User: The target is small ribosomal subunit protein uS15c: MIKNLSVRPSLIPREQRGSVESQVCYLTGRIKRLTEHLDLHGRDYSSQRGLWKIVGKRKRLLIYLFKKDRLRYKSLIGQLDMRGPR

The starting nanobody, numbered sequentially, is: QVQLVETGGGLVQAGGSLRLSCAASGNIFSLGTMGWFRQAPGKQRELVAAIDLQGDTKYADSVKGRFTISRDNTKGSVYLQMNSLKPEDTAVYYCAAESPASVSGEYAYWGRGTQVTVSS

The two are predicted to dock like this:
Amino acid sequence: MIKNLSVRPSLIPREQRGSVESQVCYLTGRIKRLTEHLDLHGRDYSSQRGLWKIVGKRKRLLIYLFKKDRLRYKSLIGQLDMRGPR
Amino acid sequence: QVQLVETGGGLVQAGGSLRLSCAASGNIFSLGTMGWFRQAPGKQRELVAAIDLQGDTKYADSVKGRFTISRDNTKGSVYLQMNSLKPEDTAVYYCAAESPASVSGEYAYWGRGTQVTVSS
């Protein structure tokens, strides 16, 4: 269940927590917070490492969704106002 | 915010070599995949080479075997070694990088470019 993004808590049951969309939304919130933190504290190497781990995980999920289900991918990218392959 | 600045361009004879450098300033932890693009007058800008954070590279067919991209993640720098240069390599070369909000292939940060001119 995603609780810290502009995306509302999902009606999807918890047993579907592997949903690509739910994980991407959660990671997007974490990326936003870490990016804002690092804009103010550019020498926090621990947070820098954490940011890139999370960015990498989200990228892999998005690439997986792009290949698996183009409609879900396009919807998610639009909802998050992201740019990527179409 | 990140600024990218290219150096190392210039005039070189065909068959020669040139090494481009791209220096980042600002929040360099914001740099994802980095790449070099080039644009000749009247032509579309094209990807020349890209390198991700894991070191995986991609090259345009026209430069494979002649150009080598590398990066220094601690400095936020990317480099392009250009060997066996041809007149058709003449272009403005741009450094670019993905941001954390980018999905693959979307470059958010761009340099102002450096001119490479290859004479016969």
């Amino acid at each position: 269940m995603i609780k810290n993004l502009s995306v509302r808590p999902s009606l999807i049951p918890r047993e579907q927590r592997g949903s690509v969309e739910s994980q991407v939304c959660y990671l997007t919130g974490r990326i936003k917070r870490l990016t804002e933190h690092l804009d103010l504290h550019g020498r926090d190497y621990s947070s820098q490492r954490g940011l890139w781990k999370i960015v990498g995980k989200r990228k892999r999920l998005l690439i997986y969704l792009f290949k698996k289900d183009r409609l879900r991918y396009k919807s998610l990218i639009g909802q998050l106002d992201m740019r990527g392959p179409r | 915010q990140v600024q990218l600045v290219e150096t190392g361009g210039g005039l070189v004879q065909a068959g020669g070599s040139l090494r481009l450098s791209c220096a980042a300033s600002g929040n360099i932890f914001s740099l994802g995949t980095m790449g070099w693009f080039r644009q000749a007058p009247g032509k579309q800008r094209e990807l020349v080479a890209a390198i991700d954070l894991q070191g995986d590279t991609k090259y345009a067919d026209s430069v494979k075997g002649r150009f080598t991209i590398s990066r220094d993640n601690t400095k936020g720098s990317v480099y392009l070694q250009m060997n066996s240069l041809k007149p058709e390599d003449t272009a403005v070369y741009y450094c670019a990088a993905e941001s954390p909000a980018s999905v693959s292939g979307e470059y958010a940060y761009w340099g102002r470019g450096t001119q490479v001119t290859v004479s016969s």

All structures and binding effects here are computed, not measured.

The first candidate carries Leu31Val, Pro100Trp and Ser104Tyr. Leu31 grazes target Trp52, Pro100's backbone hydrogen-bonds to Arg58, and Ser104 brushes Lys59. What happens?

Reply: Computed binding goes down, so the starting design remains the incumbent. No reliable pose emerges. The new aromatic rings may be too bulky, but no replacement can be blamed individually.

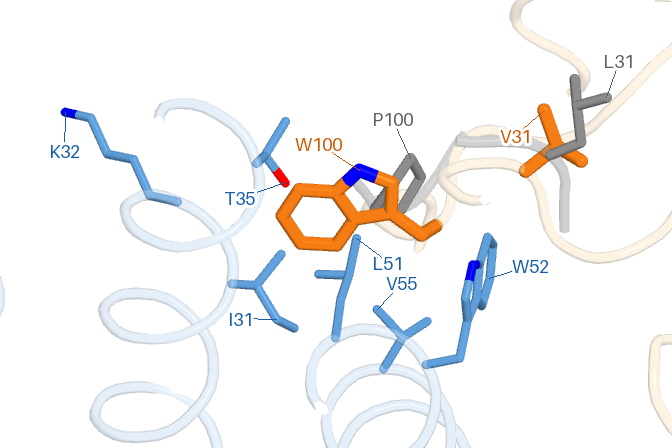
Pro100Trp and Leu31Val overlaid on the starting pose near target Ile31 and Trp52, with old side chains gray, new ones orange and target residues blue. Only one of the repeated predictions is pictured each time, with dashes for its possible hydrogen bonds; a bond that most other predictions lack is treated as absent in the text.

User: What about Ala101Leu and Ser102Ala in CDR3? Ala101 lightly touches target Arg58 and Met82, and Ser102 skims Arg83.

Reply: The pair is predicted to be helpful and becomes the incumbent. Leu101 rests against target Lys32, and Ala102's backbone hydrogen-bonds to Arg58. Leucine plausibly reaches lysine's hydrocarbon stem, though either replacement could be responsible.

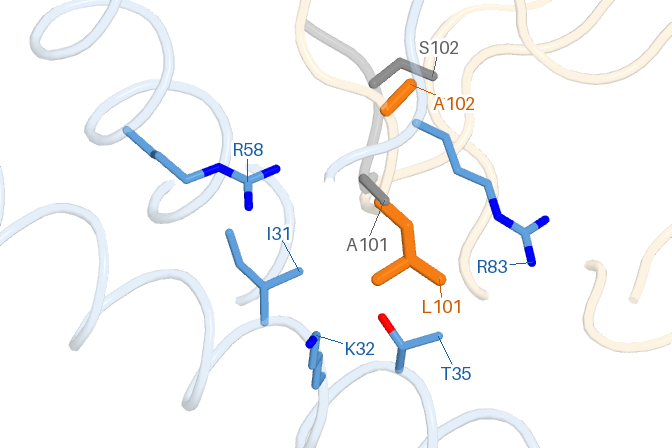
Ala101Leu and Ser102Ala with target Lys32 and Arg58.

User: And Phe29Ile in CDR1? The ring lies against target Gly42 and Tyr45, while its backbone hydrogen-bonds to Gln48.

Reply: It ranks higher and is carried forward. Ile29 keeps those contacts and adds packing against target Leu38, Arg43, Asp44 and Gln48. A compact, branched side chain seems to nestle better here in this pose.

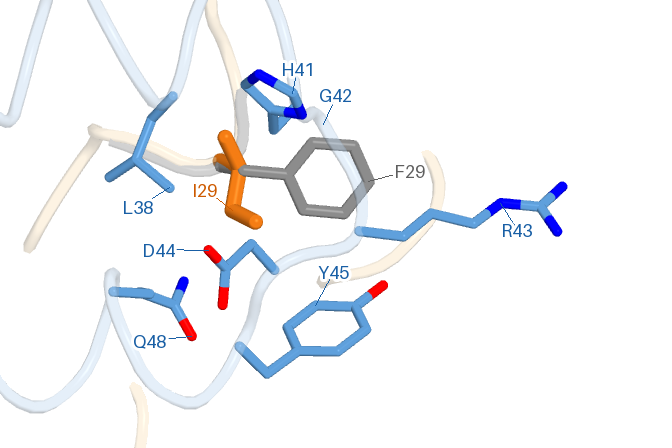
Phe29Ile among target Leu38, Gly42, Tyr45 and Gln48.

User: Take Leu31Lys with Leu53Tyr. Both leucines meet target Gln48 and Trp52, Leu31 only faintly.

Reply: Computed binding falls sharply, and the incumbent stays. The candidate has no dependable pose. A charge or a larger ring may disturb the hydrophobic contact with target Trp52.

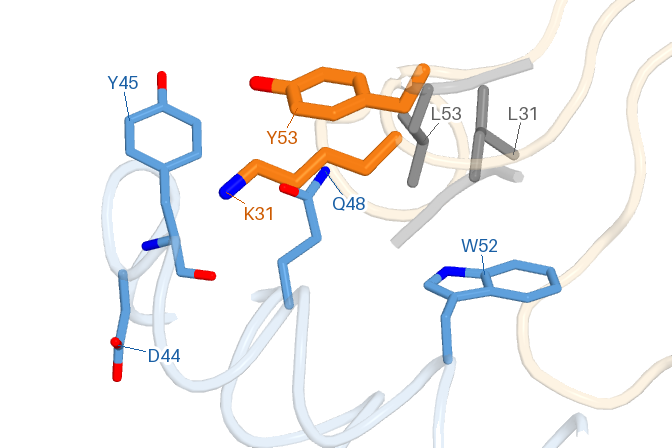
Leu31Lys and Leu53Tyr overlaid on the incumbent's pose near target Gln48 and Trp52.

User: How does Tyr109Arg fare? This CDR3 tyrosine has no stable contact with the target.

Reply: It is predicted to be harmful and is dropped. Arg109 makes no lasting contact either. Binder Asn27 trades its hydrogen bond to target Thr35's backbone for one to Asp39, but that distant change offers no clear explanation.

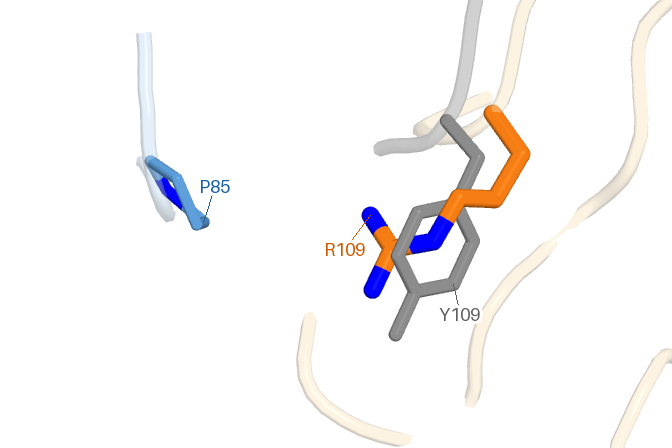
Tyr109Arg with target Pro85.

User: What of Ile29Trp? Ile29 sits against target Leu38, Gly42 through Tyr45, and Gln48.

Reply: This candidate ranks lower, so Ile29 stays. Trp29 touches target Leu38, Gly42 and Gln48 and hydrogen-bonds to Asp39, but the pose shifts. Binder Asn27 loses its hold on Thr35 and Asp39, and binder Ser30 its bond to Trp52. Accommodating the ring apparently costs more than it returns in this setting.

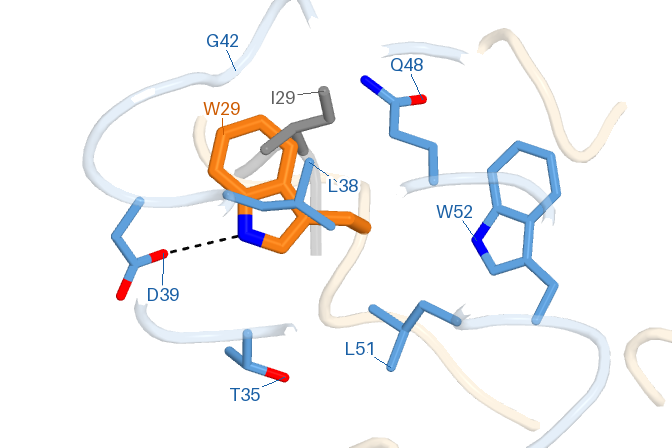
Ile29Trp with target Leu38, Asp39, Gly42 and Gln48.

User: Suppose Ile29Trp comes with Pro100Val and Tyr107Met. Ile29 sits as before, Pro100 packs against target Leu51 and Trp52 and bonds to Arg58, and Tyr107 has no steady partner.

Reply: Computed binding goes up, and all three enter the incumbent. In a shifted pose, Trp29 lies against target Thr35, Leu38, Gly42 and Gln48, hydrogen-bonding to Leu38's backbone. Val100 meets Ile31 and Val55 and keeps the backbone bond to Arg58, while Met107 finds no partner. Binder Leu53 gains Val55, and binder Gln54 and Asn73 engage Trp52. Since tryptophan alone ranks lower, its companions matter. Valine may favor a pose that suits the ring, but its effect is not isolated.

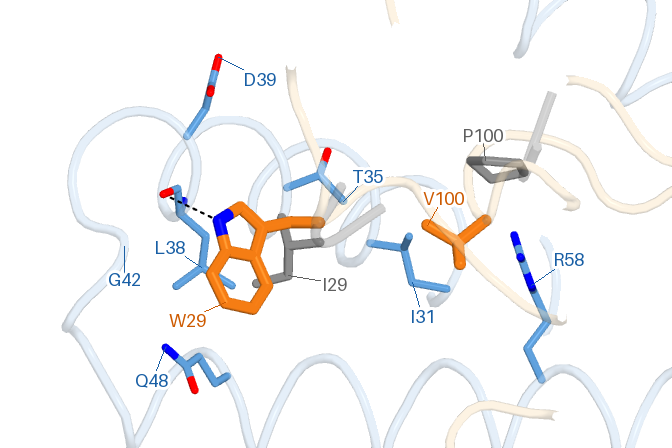
Ile29Trp and Pro100Val with target Ile31, Leu38 and Arg58, the old binder overlaid on the new pose.

User: Does Lys58Asn matter? This CDR2 lysine makes no regular contact with the target.

Reply: It is predicted to be harmless but brings no gain, so it is not kept. Asn58 also stays clear of the target, which probably explains the indifference.

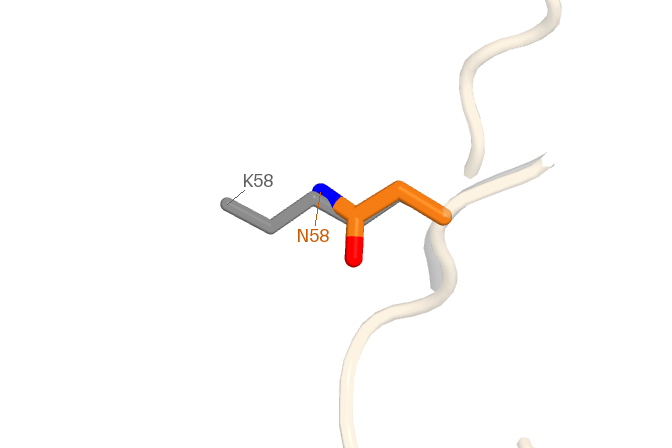
Lys58Asn, with no target residue close enough to draw.

User: Consider Asp52Glu and Val103Ala. Asp52 forms a salt bridge with target Lys59. Val103 packs against Arg58, Leu62, Ile77 and Leu80, and its backbone bonds to Asp81.

Reply: The candidate ranks below the incumbent and is set aside. Glu52 preserves the salt bridge, whereas Ala103 touches only target Leu62 and Met82. An underfilled hydrophobic patch is the likelier cause, though the longer acid may contribute.

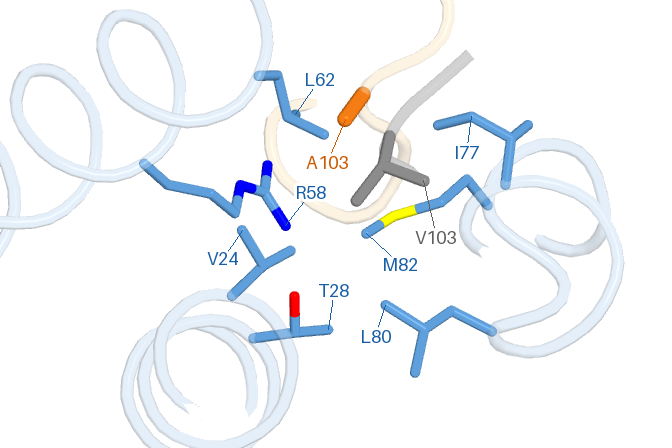
Val103Ala with target Leu62, Ile77, Leu80 and Met82.

User: What about Asn27Thr, Ser30Ala and Ser104Pro? Asn27 hydrogen-bonds to target Thr35's backbone and touches Asp39, Ser30 grazes Thr35, and Ser104's backbone bonds to Asp81.

Reply: Together they are predicted to be harmful, and none is retained. Thr27 only brushes target Asp39, Ala30 loses contact, and Pro104 leans on Leu62. The pose moves, taking binder Trp29 off Gly42. Proline has no backbone NH to donate, and lost hydrogen bonds in both loops probably contribute.

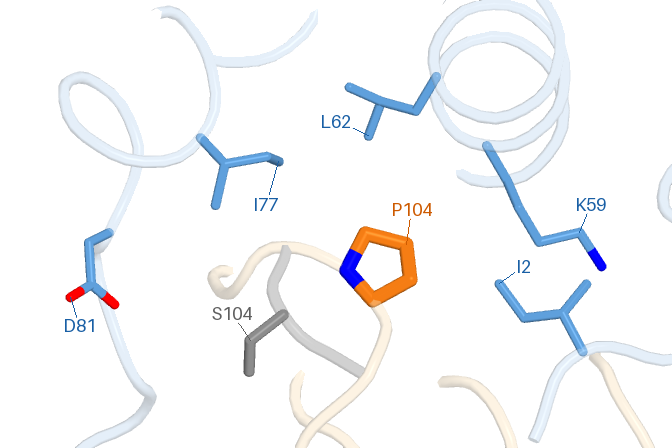
Ser104Pro with target Leu62 and Asp81.

User: And Trp29Phe, Gly32Lys and Val100Pro? Trp29 spans target Thr35, Leu38, Gly42 and Gln48, Gly32 has no steady contact, and Val100 meets Ile31, Val55 and Arg58.

Reply: This ranks far lower, leaving the incumbent in place. The pose shifts: Phe29 packs only against target Gln48, and Pro100 moves to Leu51. Lys32 touches Trp52 and Val55 but brings positive charge close to Arg58. Repulsion and lost packing are both plausible causes.

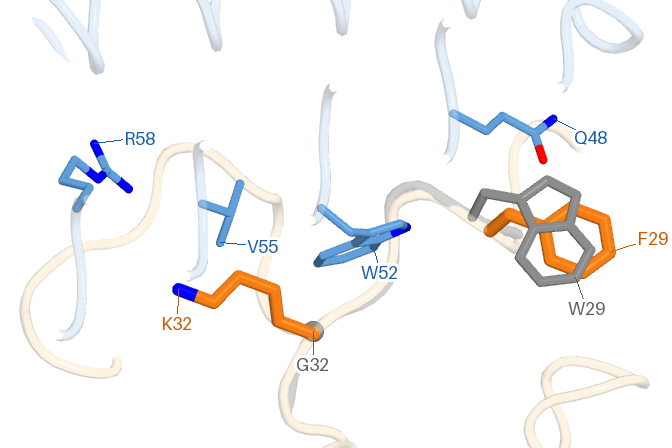
Trp29Phe and Gly32Lys with target Gln48, Trp52 and Arg58, the old binder overlaid on the new pose.

User: What does Ser30Thr do? Ser30 makes only glancing contact with target Thr35.

Reply: Computed binding rises, making this the incumbent. Thr30 packs against target Thr35, and binder Leu101 picks up Pro85. The added methyl group likely fills a small gap beside the helix.

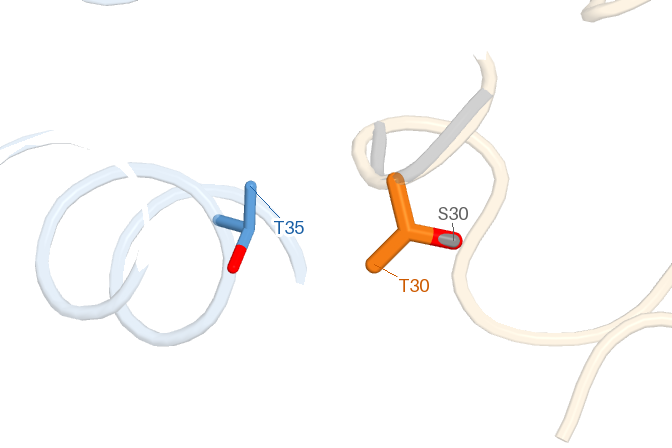
Ser30Thr beside target Thr35.

User: How about Val100Glu? Val100 sits against target Ile31 and Val55, with its backbone bonded to Arg58.

Reply: It is predicted to be very harmful, so valine stays. No trustworthy pose is found. Even with target Arg58 nearby, placing a carboxylate against hydrophobic side chains is probably too costly.

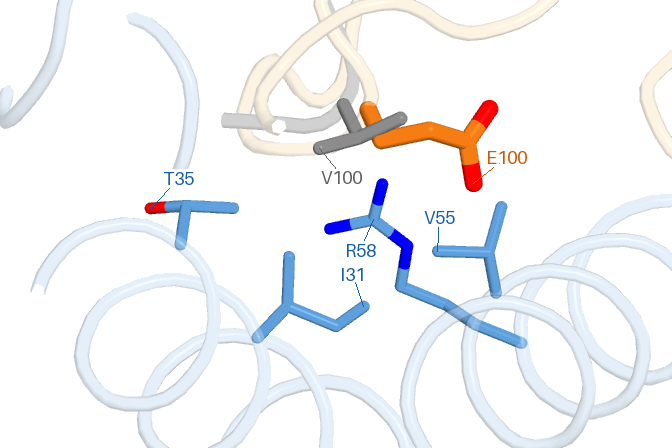
Val100Glu overlaid on the incumbent's pose near target Ile31, Val55 and Arg58.

User: Take Thr33Tyr, Asp52Arg and Ser104Thr. Thr33 skims target Lys59, Asp52 pairs with that lysine, and Ser104 bonds to Asp81 through backbone and side chain.

Reply: Computed binding drops steeply, and the candidate is discarded. Tyr33 and Arg52 make no stable contact, and Thr104 merely grazes target Ile77. Reversing the charge opposite Lys59 and losing the bonds to Asp81 could each hurt.

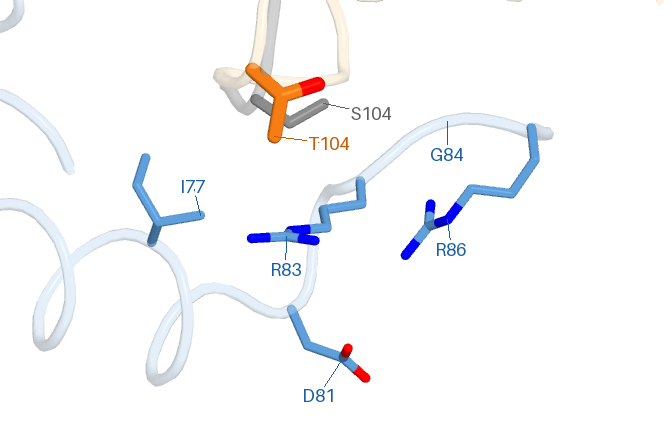
Ser104Thr with target Ile77 and Asp81.

User: What of Asp52Gln, Val103Leu and Ser104Asp? The original residues respectively pair with target Lys59, cover the Leu62 patch and bond to Asp81.

Reply: The incumbent holds, as this ranks lower. Neutral Gln52 only brushes target Lys59, Leu103 exchanges Leu62 for Met82, and Asp104 disengages, perhaps repelled by Asp81. Binder Ala102 also loses its bond to Arg58. These losses cannot be weighed separately.

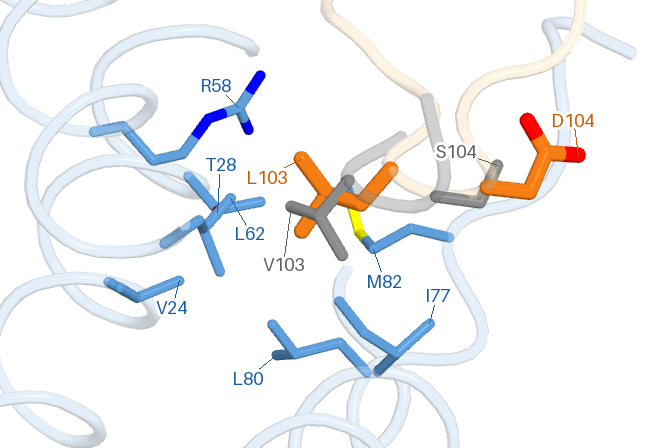
Val103Leu and Ser104Asp with target Arg58, Leu62 and Met82.

User: And Glu106Thr in CDR3? Glu106 has no consistent target partner in the incumbent.

Reply: Computed binding is essentially unchanged, and Glu106 stays. Threonine finds no partner either, suggesting the charge here matters little.

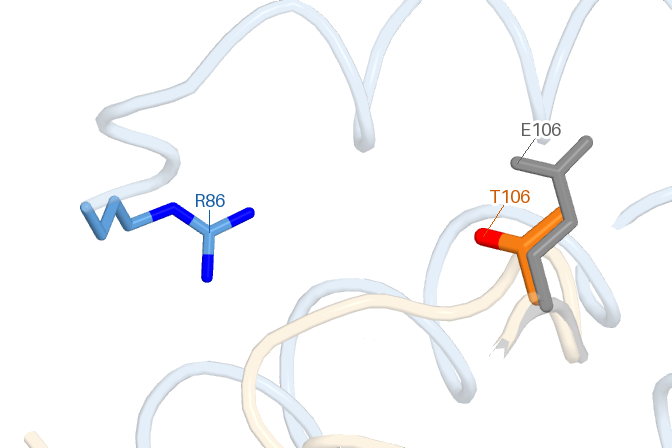
Glu106Thr with target Arg86.

User: What about Ala108Lys? Ala108 also lacks a steady contact.

Reply: It ranks about level and is not adopted. Lys108 does not engage the target, so it probably faces solvent.

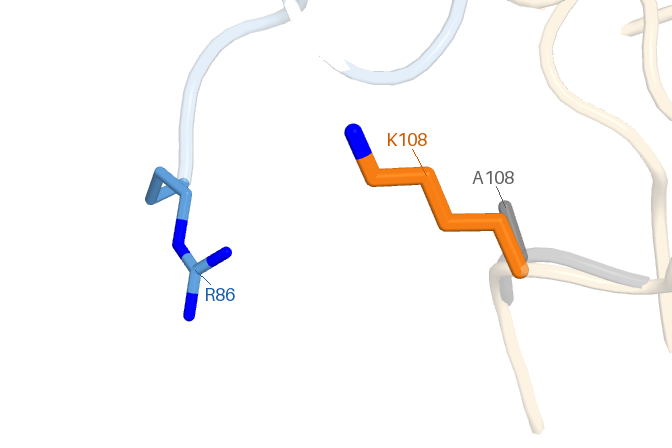
Ala108Lys with target Arg86.

User: Which design is best overall, and what does this target want?

Reply: The best ranks far above the start, with a confidently predicted interface. It carries Phe29Trp, Ser30Thr, Pro100Val, Ala101Leu, Ser102Ala and Tyr107Met: QVQLVETGGGLVQAGGSLRLSCAASGNIWTLGTMGWFRQAPGKQRELVAAIDLQGDTKYADSVKGRFTISRDNTKGSVYLQMNSLKPEDTAVYYCAAESVLAVSGEMAYWGRGTQVTVSS

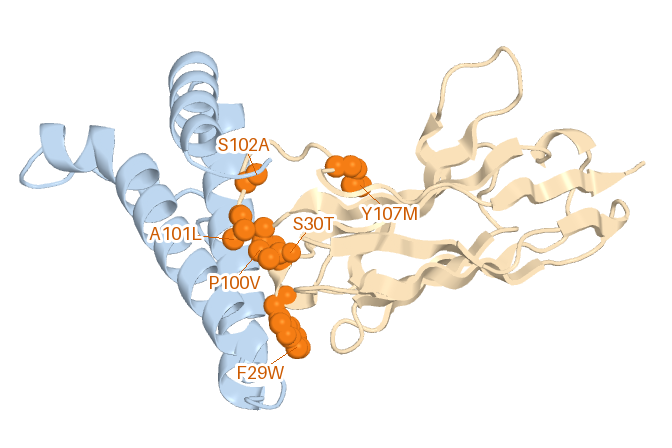
The final complex, target pale blue and binder pale orange, with side chains that differ from the start as orange spheres.

The predictions favor hydrophobic side chains sized to the target's helical surfaces. In CDR3, that means Val100 against target Ile31 and Val55, Leu101 against Lys32 and Pro85, and Val103 against Leu62, Ile77 and Leu80. In CDR1, Thr30 suits target Thr35, and Trp29 covers Leu38 and Gly42, though tryptophan is favored only alongside the replacements at 100 and 107. Binder Leu53 and framework Asn73 and Thr74 rest on target Trp52.

The favored polar contacts are binder Asn27 to target Thr35's backbone, an acid at binder 52 opposite Lys59, the backbones at binder 100 and 102 to Arg58, and Ser104 to Asp81.

The predictions argue against glutamate at binder 100 and arginine at 109. Less certainly, since these come in combinations, they disfavor positive charge at 31, 32 or 52, large rings at 53 or 100, resizing Val103 and replacing Ser104. The replacements at binder 58, 106 and 108 make little computed difference.